# A minibinder on a Bordetella phosphomevalonate dehydratase small subunit-like domain

The surface this binder covers is built around a target helix with exposed leucine, isoleucine and valine side chains. An arginine sits in a loop at one end and a glutamate near the other, with a serine-rich stretch on one flank and strands on the other. The target is a phosphomevalonate dehydratase small subunit-like domain-containing protein from Bordetella, possibly just one domain of it, and the binder is a 63-residue miniprotein.

Target sequence: MKPDSAPSSAASSATSSAASTAPDYSAASTAPDYSAVTVVPGNGQGGMLALQEPLSFWGGYDAQAGTIIEARHPQFGASLRGSCLLMARAKGSSSSSSVLAEAIRNGTGPAAIIMRERDLIVALGCIVASELYGIEVPIAVVDDASWQALTALPAGTPVRVQAEAGRCTIGAGPG

Starting binder: MTEKELEEFVEGHEPFARLVQAASGGESAEEIARRARRLFRELSRQFPEVPKETIARIIARLM

The two are predicted to dock like this:
């Protein structure tokens, strides 16, 4: 009458995640962390989308439609909406910060940004979105080895960015 | 206060000058972003009549 099969206590191998139910006191990471530093704090996650070429948000991204509109960009028409955006470096006008902030406001921008090079204009876009709209989009900068490892993942791989003052954790994996 | 007047104020504003210097120097990206956030907050408080979007646009344009 009381099926204590719950006592199989995830010892059942029927669920592949059962073996990973250990307490989370090692929350720092159970796999090698990517080498990342926080630029803009926050927590964000999304399907990985790596830009093949730099994008200027001003002139190159439609913040309303949420699509790349730079005609010569190899990813013309792609959306950054909800992605974990891998953008090695930025280009273009300082007005890009306003476009990025508007995309975040509209829900058409990335959920997290990972870069190889710091960029204050991109950072200002995320800072503005956080301060004006209360929407956090973290920015992390990674080293070359971490960049190569991240871009080797299949497009759309779930990537999570936990960017805190002085500590940045990036996780990647199927979800 | 007009947008042009605010822009001229920011161009001569010491905290903005320090942000520009930090962005050109060896400060970490995290510290530069922290300076930018502090400047945004300071200007928002100092000029409450100016829309915050205008303040943000001016900082971004001058960088």
């Amino acid at each position: 009458m009381k099926p204590d099969s719950a006592p199989s206590s995830a010892a059942s191998s029927a669920t592949s995640s059962a073996a990973s139910t250990a307490p989370d006191y090692s929350a720092a990471s159970t796999a090698p962390d990517y080498s990342a530093v926080t630029v803009v704090p926050g927590n964000g996650q999304g399907g990985m989308l790596a830009l093949q070429e730099p994008l200027s948000f001003w002139g190159g991204y439609d913040a309303q439609a949420g699509t790349i509109i730079e005609a010569r960009h190899p990813q013309f028409g792609a959306s950054l909406r909800g992605s974990c955006l891998l953008m090695a470096r930025a280009k273009g006008s300082s007005s890009s910060s306003s476009v990025l902030a508007e995309a975040i406001r509209n829900g058409t921008g990335p959920a997290a940004i990972i870069m190889r090079e710091r960029d204050l204009i991109v950072a200002l876009g995320c800072i503005v979105a956080s301060e004006l709209y209360g929407i956090e989009v973290p920015i992390a900068v990674v080293d070359d080895a971490s960049w190569q490892a991240l871009t080797a993942l299949p497009a759309g791989t779930p990537v999570r960015v936990q960017a805190e003052a002085g500590r940045c954790t990036i996780g990647a994996g199927p979800g | 206060m007009t947008e042009k007047e605010l822009e001229e104020f920011v161009e001569g504003h010491e905290p903005f000058a320090r942000l520009v210097q930090a962005a050109s120097g060896g400060e970490s990206a995290e510290e530069i972003a922290r300076r930018a956030r502090r400047l945004f907050r300071e200007l928002s408080r100092q000029f409450p009549e100016v829309p915050k979007e205008t303040i943000a646009r001016i900082i971004a344009r001058l960088m």

Every structure and binding outcome here is a computational prediction, not a measurement.

In the starting model, the binder's helix 3 runs from the target's R118 and V39 to its E131, while helix 4 lies along the target's S94, L124, V128 and L132. A script chooses the mutations, and each mutant is made from and compared with the current lead, initially the starting binder.

## F40L

The binder's F40, in helix 3, rests against the target's E131 and L132. Per the model, replacing it with leucine probably lowers affinity a great deal. The mutant has no reliable docking position, so there are no new contacts to inspect. Leucine is still hydrophobic, which suggests that the site needs the reach or flat face of the ring.

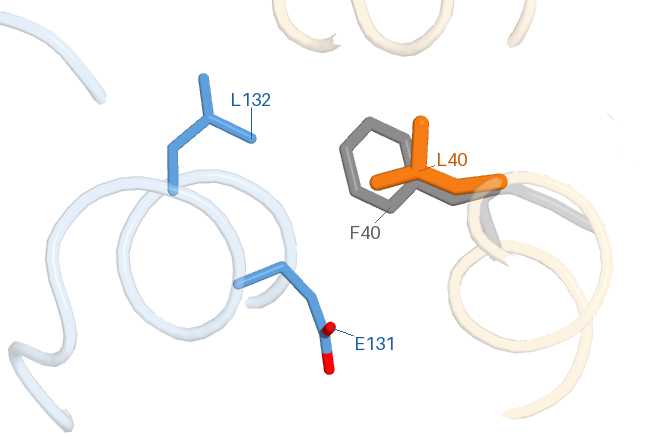
F40L laid onto the earlier design's pose beside target E131 and L132, with the old side chain gray, the new one orange and target residues blue. Only one of the repeated predictions is pictured each time, with dashes for its possible hydrogen bonds; a bond that most other predictions lack is treated as absent in the text.

## H13F

H13 lies in a binder loop and makes no consistent contact with the target. The phenylalanine mutant is predicted to be a far worse binder than the current lead, and the model cannot place it with confidence. Interface contacts don't explain this, though an effect on the binder's own fold is possible.

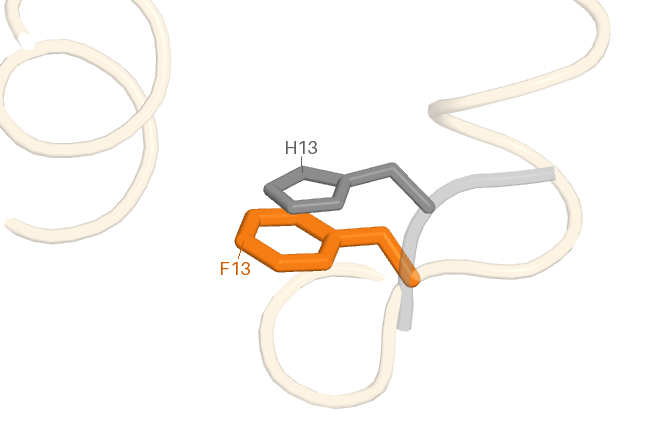
H13F, with no target residue close enough to be drawn.

## A60G

In helix 4, the backbone of A60 hydrogen-bonds to the target's S94. The A60G mutant is a stronger binder in the prediction and becomes the current lead.

G60 only grazes the target's S94, I121 and L124. The binder's R57 takes over the backbone hydrogen bond to S94 and packs against that serine, while F40 gains the target's V128. In exchange, the binder's I32, E53 and A56 lose their packing on the target's L120, L132 and V128, respectively. Glycine usually costs a helix some stability, but removing the methyl group may let helix 4 settle better against the serine-rich flank.

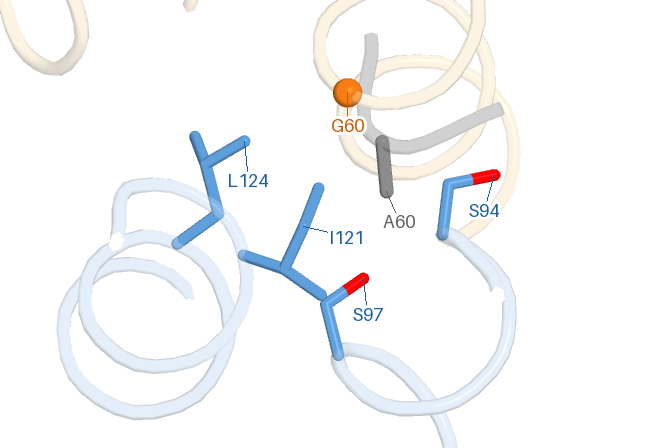
A60G with target S94, S97, I121 and L124.

## K52M

K52, in helix 4, packs on the target's L132. Methionine here is computed to hurt binding badly, leaving no trustworthy pose. It ought to suit a leucine neighbor, so that contact offers no explanation, and the lead keeps its lysine.

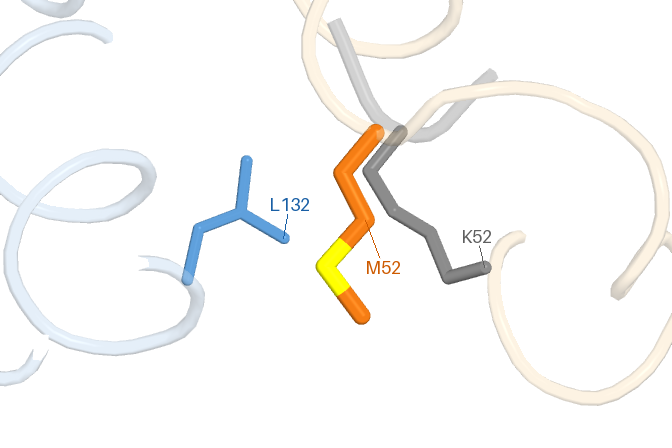
K52M beside target L132.

## A56L

In the current lead, A56 of helix 4 is in only glancing contact with the target's S97, L124 and V128. Following A56L, the binder is expected to bind much more weakly, and no convincing complex emerges. My reading is that the space around this alanine is too tight for leucine, which would prop the helix off the surface.

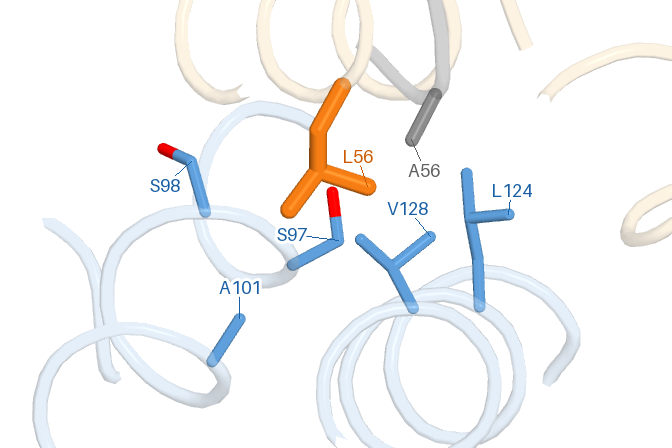
A56L among target S97, S98, A101, L124 and V128.

## R37K

R37, in helix 3, lies against the target's I127 and forms a salt bridge with its E131. According to the model, lysine probably reduces affinity sharply, and the binder's placement becomes uncertain. Positive charge alone is evidently not enough. Arginine's longer reach and flat guanidinium group, which can donate several hydrogen bonds, may be what lets it pack and pair at once.

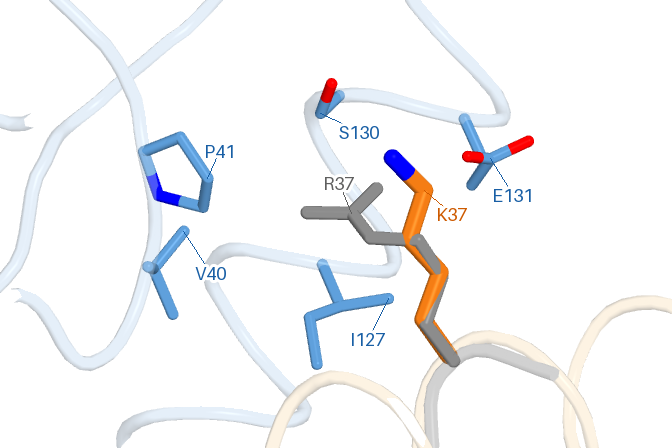
R37K with target V40, P41, I127, S130 and E131.

## E53T

E53, in helix 4, hydrogen-bonds to the target's Y133. The threonine mutant is predicted to be a far better binder and takes over as the current lead, carrying A60G with it.

The bond to Y133 is gone, and T53 only brushes the target's S98 and V128. Further away, the binder's I32 gains packing on the target's R118. These modest changes hardly account for so large a gain. Possibly a long, charged side chain is awkward to accommodate here, and a compact polar one fits more easily.

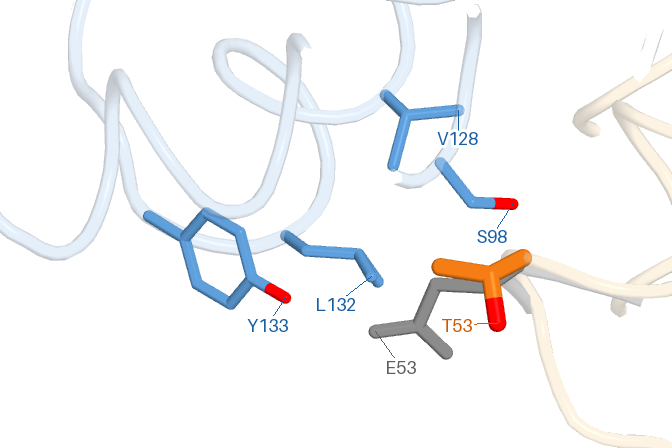
E53T with target S98, V128, L132 and Y133.

## A36G

A36, in the middle of helix 3, lightly touches the target's L120, L124 and I127. The A36G mutant is modelled as a weaker binder than the current lead. Glycine keeps the faint contacts with L120 and L124 but loses I127, which the binder's F40 now packs against. The methyl group probably helps both to cover this hydrophobic patch and to keep the helix stable.

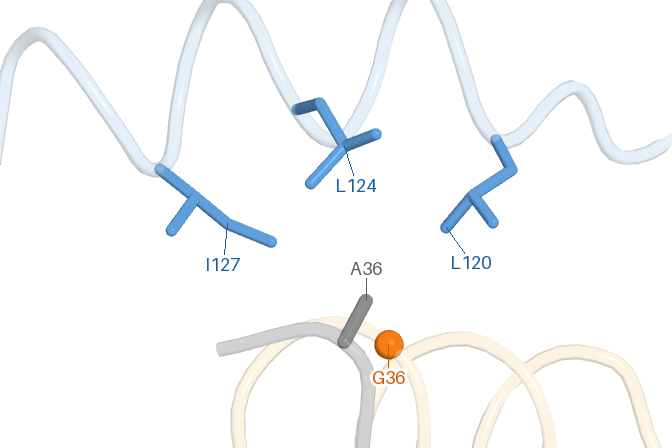
A36G facing target L120, L124 and I127.

## T53V

The lead's T53 sits at the edge of contact with the target's S98 and V128. Changing it to valine hurts predicted binding. V53 grazes the same residues, and the binder's E27 gains a distant backbone hydrogen bond to the target's R118. Valine has nearly the shape of threonine, with a methyl in place of the hydroxyl, so polarity seems useful next to the serine, although no specific hydrogen bond shows why.

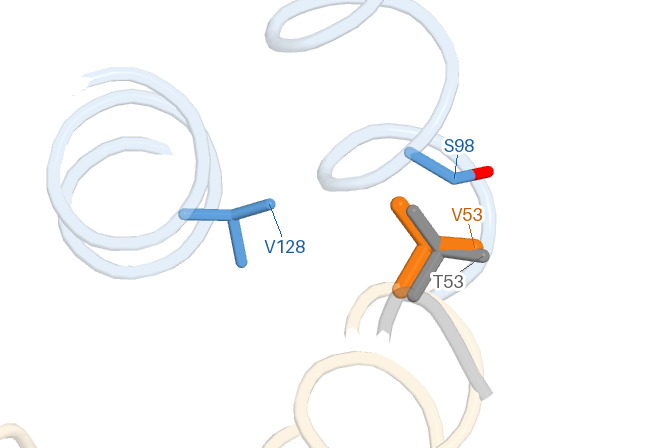
T53V beside target S98 and V128.

## R61N

R61, near the end of helix 4, makes only marginal contact with the target's S94. With asparagine there, the binder is expected to bind more weakly. N61 touches S94 just as lightly, so the contacts give no reason. Asparagine's poor helix propensity or the lost charge could be responsible.

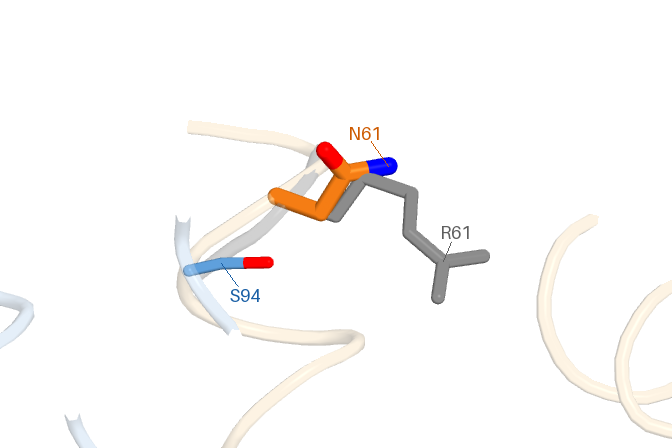
R61N near target S94.

## F40A

The binder's F40 now packs on the target's V128 and E131. Per the model, trimming it to alanine probably weakens affinity severely, and the complex is no longer confidently defined. Together with F40L, this suggests that the ring fills a space that smaller hydrophobic side chains cannot.

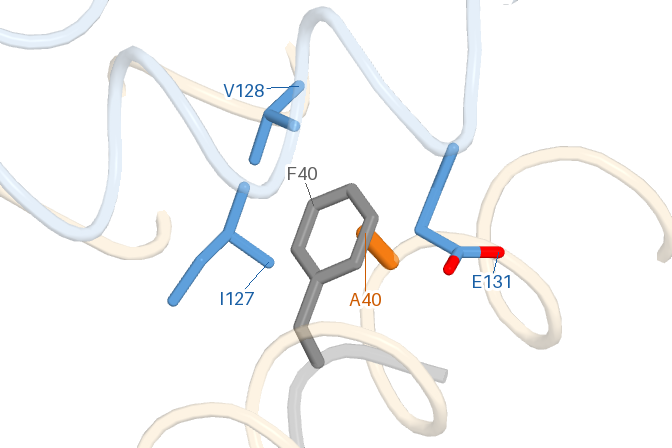
F40A with target I127, V128 and E131.

## I32E

I32, early in helix 3, packs against the target's R118. The glutamate mutant is computed to be a better binder and becomes the current lead, retaining A60G and E53T.

E32 forms a salt bridge with R118 and packs on the target's L120, as the binder's L19 now does too. The backbones of the binder's E27 and S28 hydrogen-bond to R118, while that of A23 stops doing so. Glutamate seems to suit both sides of this spot, offering a carboxylate to the arginine and methylene groups to the leucine.

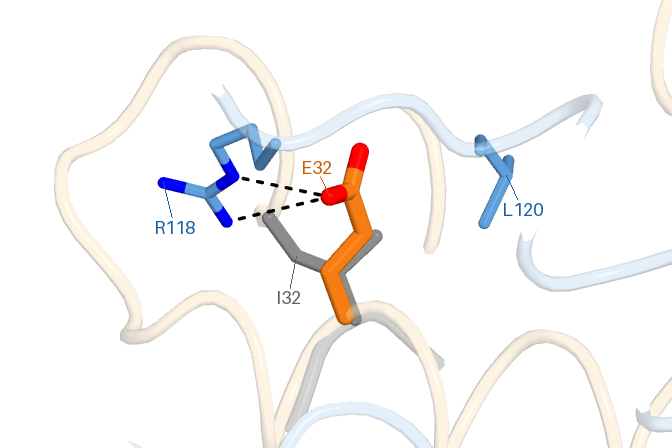
I32E with target R118 and L120.

## K52M on the A60G, E53T, I32E background

K52 still packs on the target's L132, but the lead has gained E53T and I32E since methionine was last tried. This time the mutant is about the same as the current lead in predicted binding, and it is not carried forward.

M52 keeps the L132 contact. The binder's F40 gains the target's I127 and loses L132, and R37 loses a hydrogen bond to the target's S130. Lysine's charge is therefore not always required. The improved interface may absorb a change that the earlier one could not, though neither intervening mutation can be singled out.

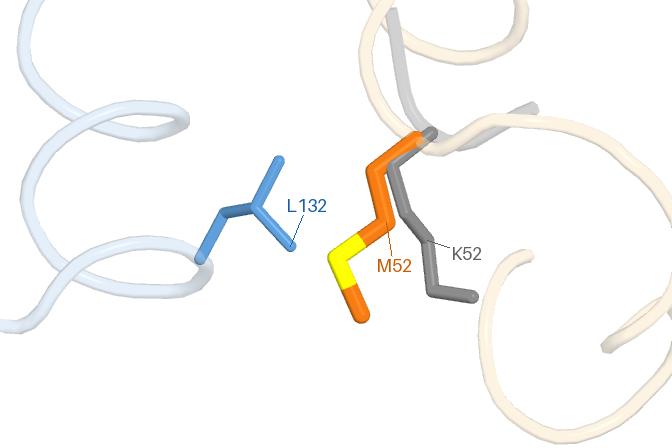
K52M in the later design, beside target L132.

## S28P

S28, in the loop before helix 3, hydrogen-bonds through its backbone to the target's R118. Proline neither helps nor hurts modelled binding appreciably, so the lead is unchanged. P28 only skims R118, and the binder's L19 loses its packing on the target's L120. That hydrogen bond appears dispensable, perhaps because the binder's E27 and E32 still hold the arginine.

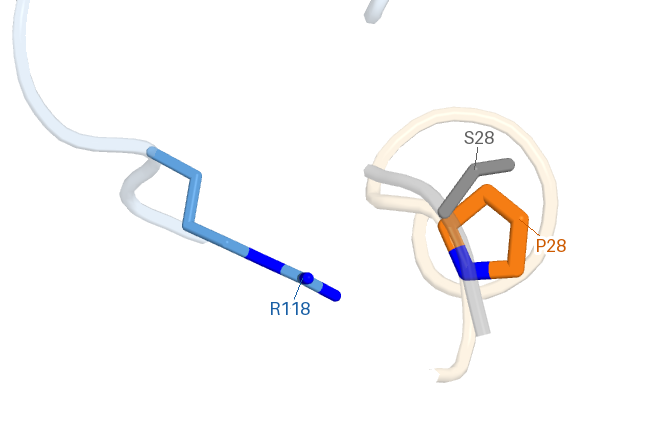
S28P next to target R118.

## R41Y

R41, in helix 3, packs on the target's E131 and forms a salt bridge with it. Following R41Y, the binder is predicted to bind far more weakly.

Y41 finds no lasting contact with the target, and the binder shifts position. Its L19 and A36 come off the target's L120, and R37 loses its bond to the target's S130. A neutral ring cannot replace the charge pair, and the distant losses suggest that this salt bridge helps set the alignment of the whole helix.

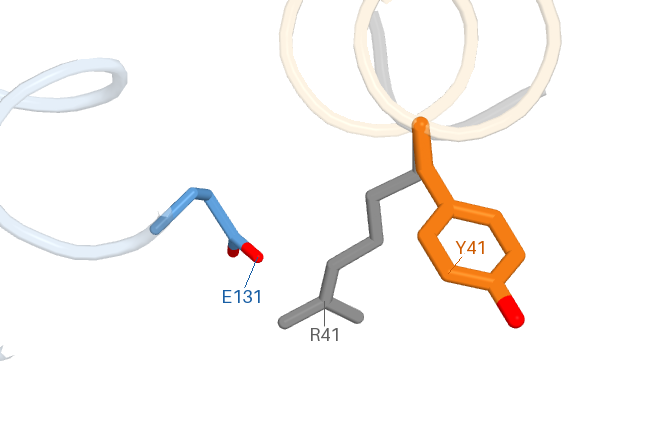
R41Y near target E131.

## A33I

A33, in helix 3, sits against the target's V39. The model indicates that isoleucine probably lowers affinity substantially.

I33 actually reaches more of the target, packing on V39, L120 and A123. However, the binder's L19 loses L120, and E27 and S28 lose their backbone bonds to the target's R118. The branched side chain likely acts as a wedge, gaining local contact at the expense of the surrounding fit.

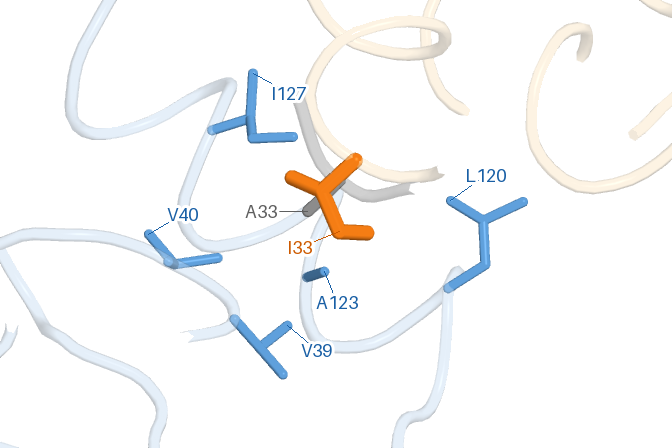
A33I among target V39, V40, L120, A123 and I127.

## E32D

The lead's E32 pairs with the target's R118 and packs on its L120. The aspartate mutant, shorter by one methylene, is predicted to be a much worse binder.

D32 keeps the salt bridge but no longer packs on L120. Across the interface, the binder's R57 loses both its hydrogen bond and its packing with the target's S94. Length seems to matter as well as charge: reaching R118 with a shorter side chain may pull the binder out of position, and aspartate is also less comfortable in a helix.

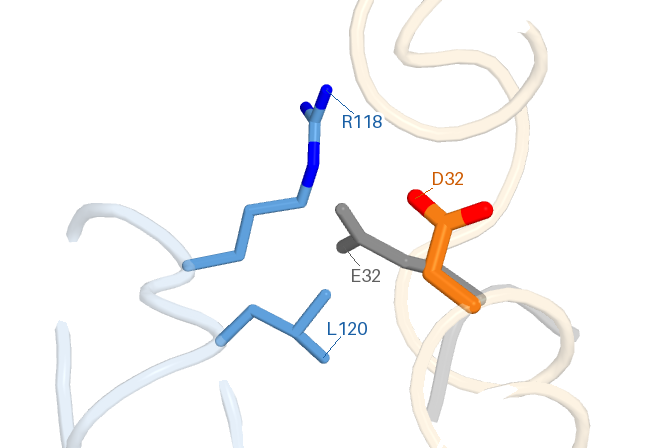
E32D with target R118 and L120.

## A22Y

A22, in helix 2, is barely within reach of the target's R118. The A22Y mutant is essentially no different from the current lead in computed binding and is not kept. Y22 makes no persistent target contact. The binder's A29 gains packing on the target's V39, while L19 and A36 lose it on the target's L120. This peripheral position seems to have room for a ring but no partner for it.

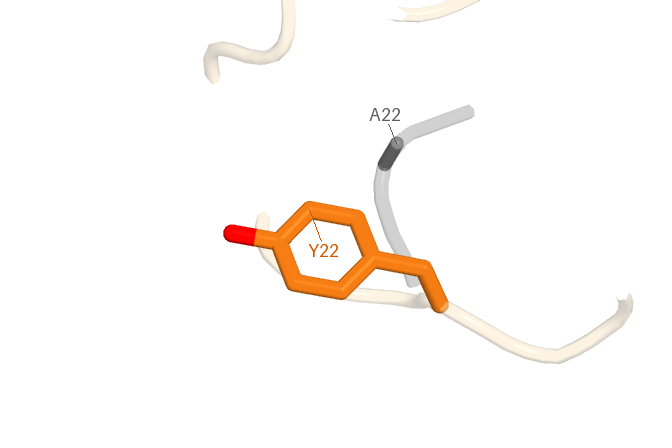
A22Y, with the old binder laid onto the new pose and no target residue close enough to be drawn.

## The final design

The best design overall combines A60G, E53T and I32E. It is predicted to bind far better than the starting binder, and its interface is modelled with confidence.

Final binder: MTEKELEEFVEGHEPFARLVQAASGGESAEEEARRARRLFRELSRQFPEVPKTTIARIIGRLM

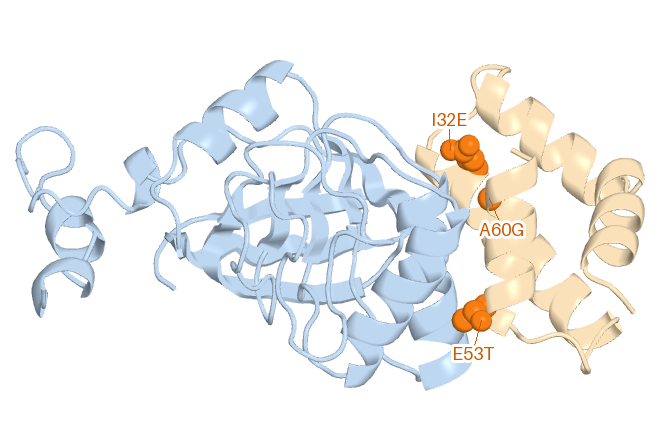
The whole final complex, with the target pale blue, the binder pale orange and the side chains that differ from the start as orange spheres.

## What this target wants from a binder

The predictions favor a helix 3 held by complementary charge at both ends. Binder position 32 prefers glutamate, long enough to pair with the target's R118 while packing on L120. Positions 37 and 41 prefer arginines paired with the target's E131, and position 40 a phenylalanine ring over its V128, E131 and L132.

Where the helices lie close to the target, the models favor small side chains: alanine at binder positions 33, 36 and 56, glycine at 60, and a compact, polar threonine at 53. The binder's E30, R57, I59 and M63 also contribute contacts, though none was varied. Positions 22 and 28 tolerate the changes tried, while methionine at 52 is neutral at best.

The predictions argue against adding bulk at 33 or 56, shrinking 36 or 40, or losing the charge at 41. They also disfavor the look-alikes lysine at 37, aspartate at 32 and valine at 53. Even residues with little or no target contact, such as the binder's H13 and R61, are not safe to change freely.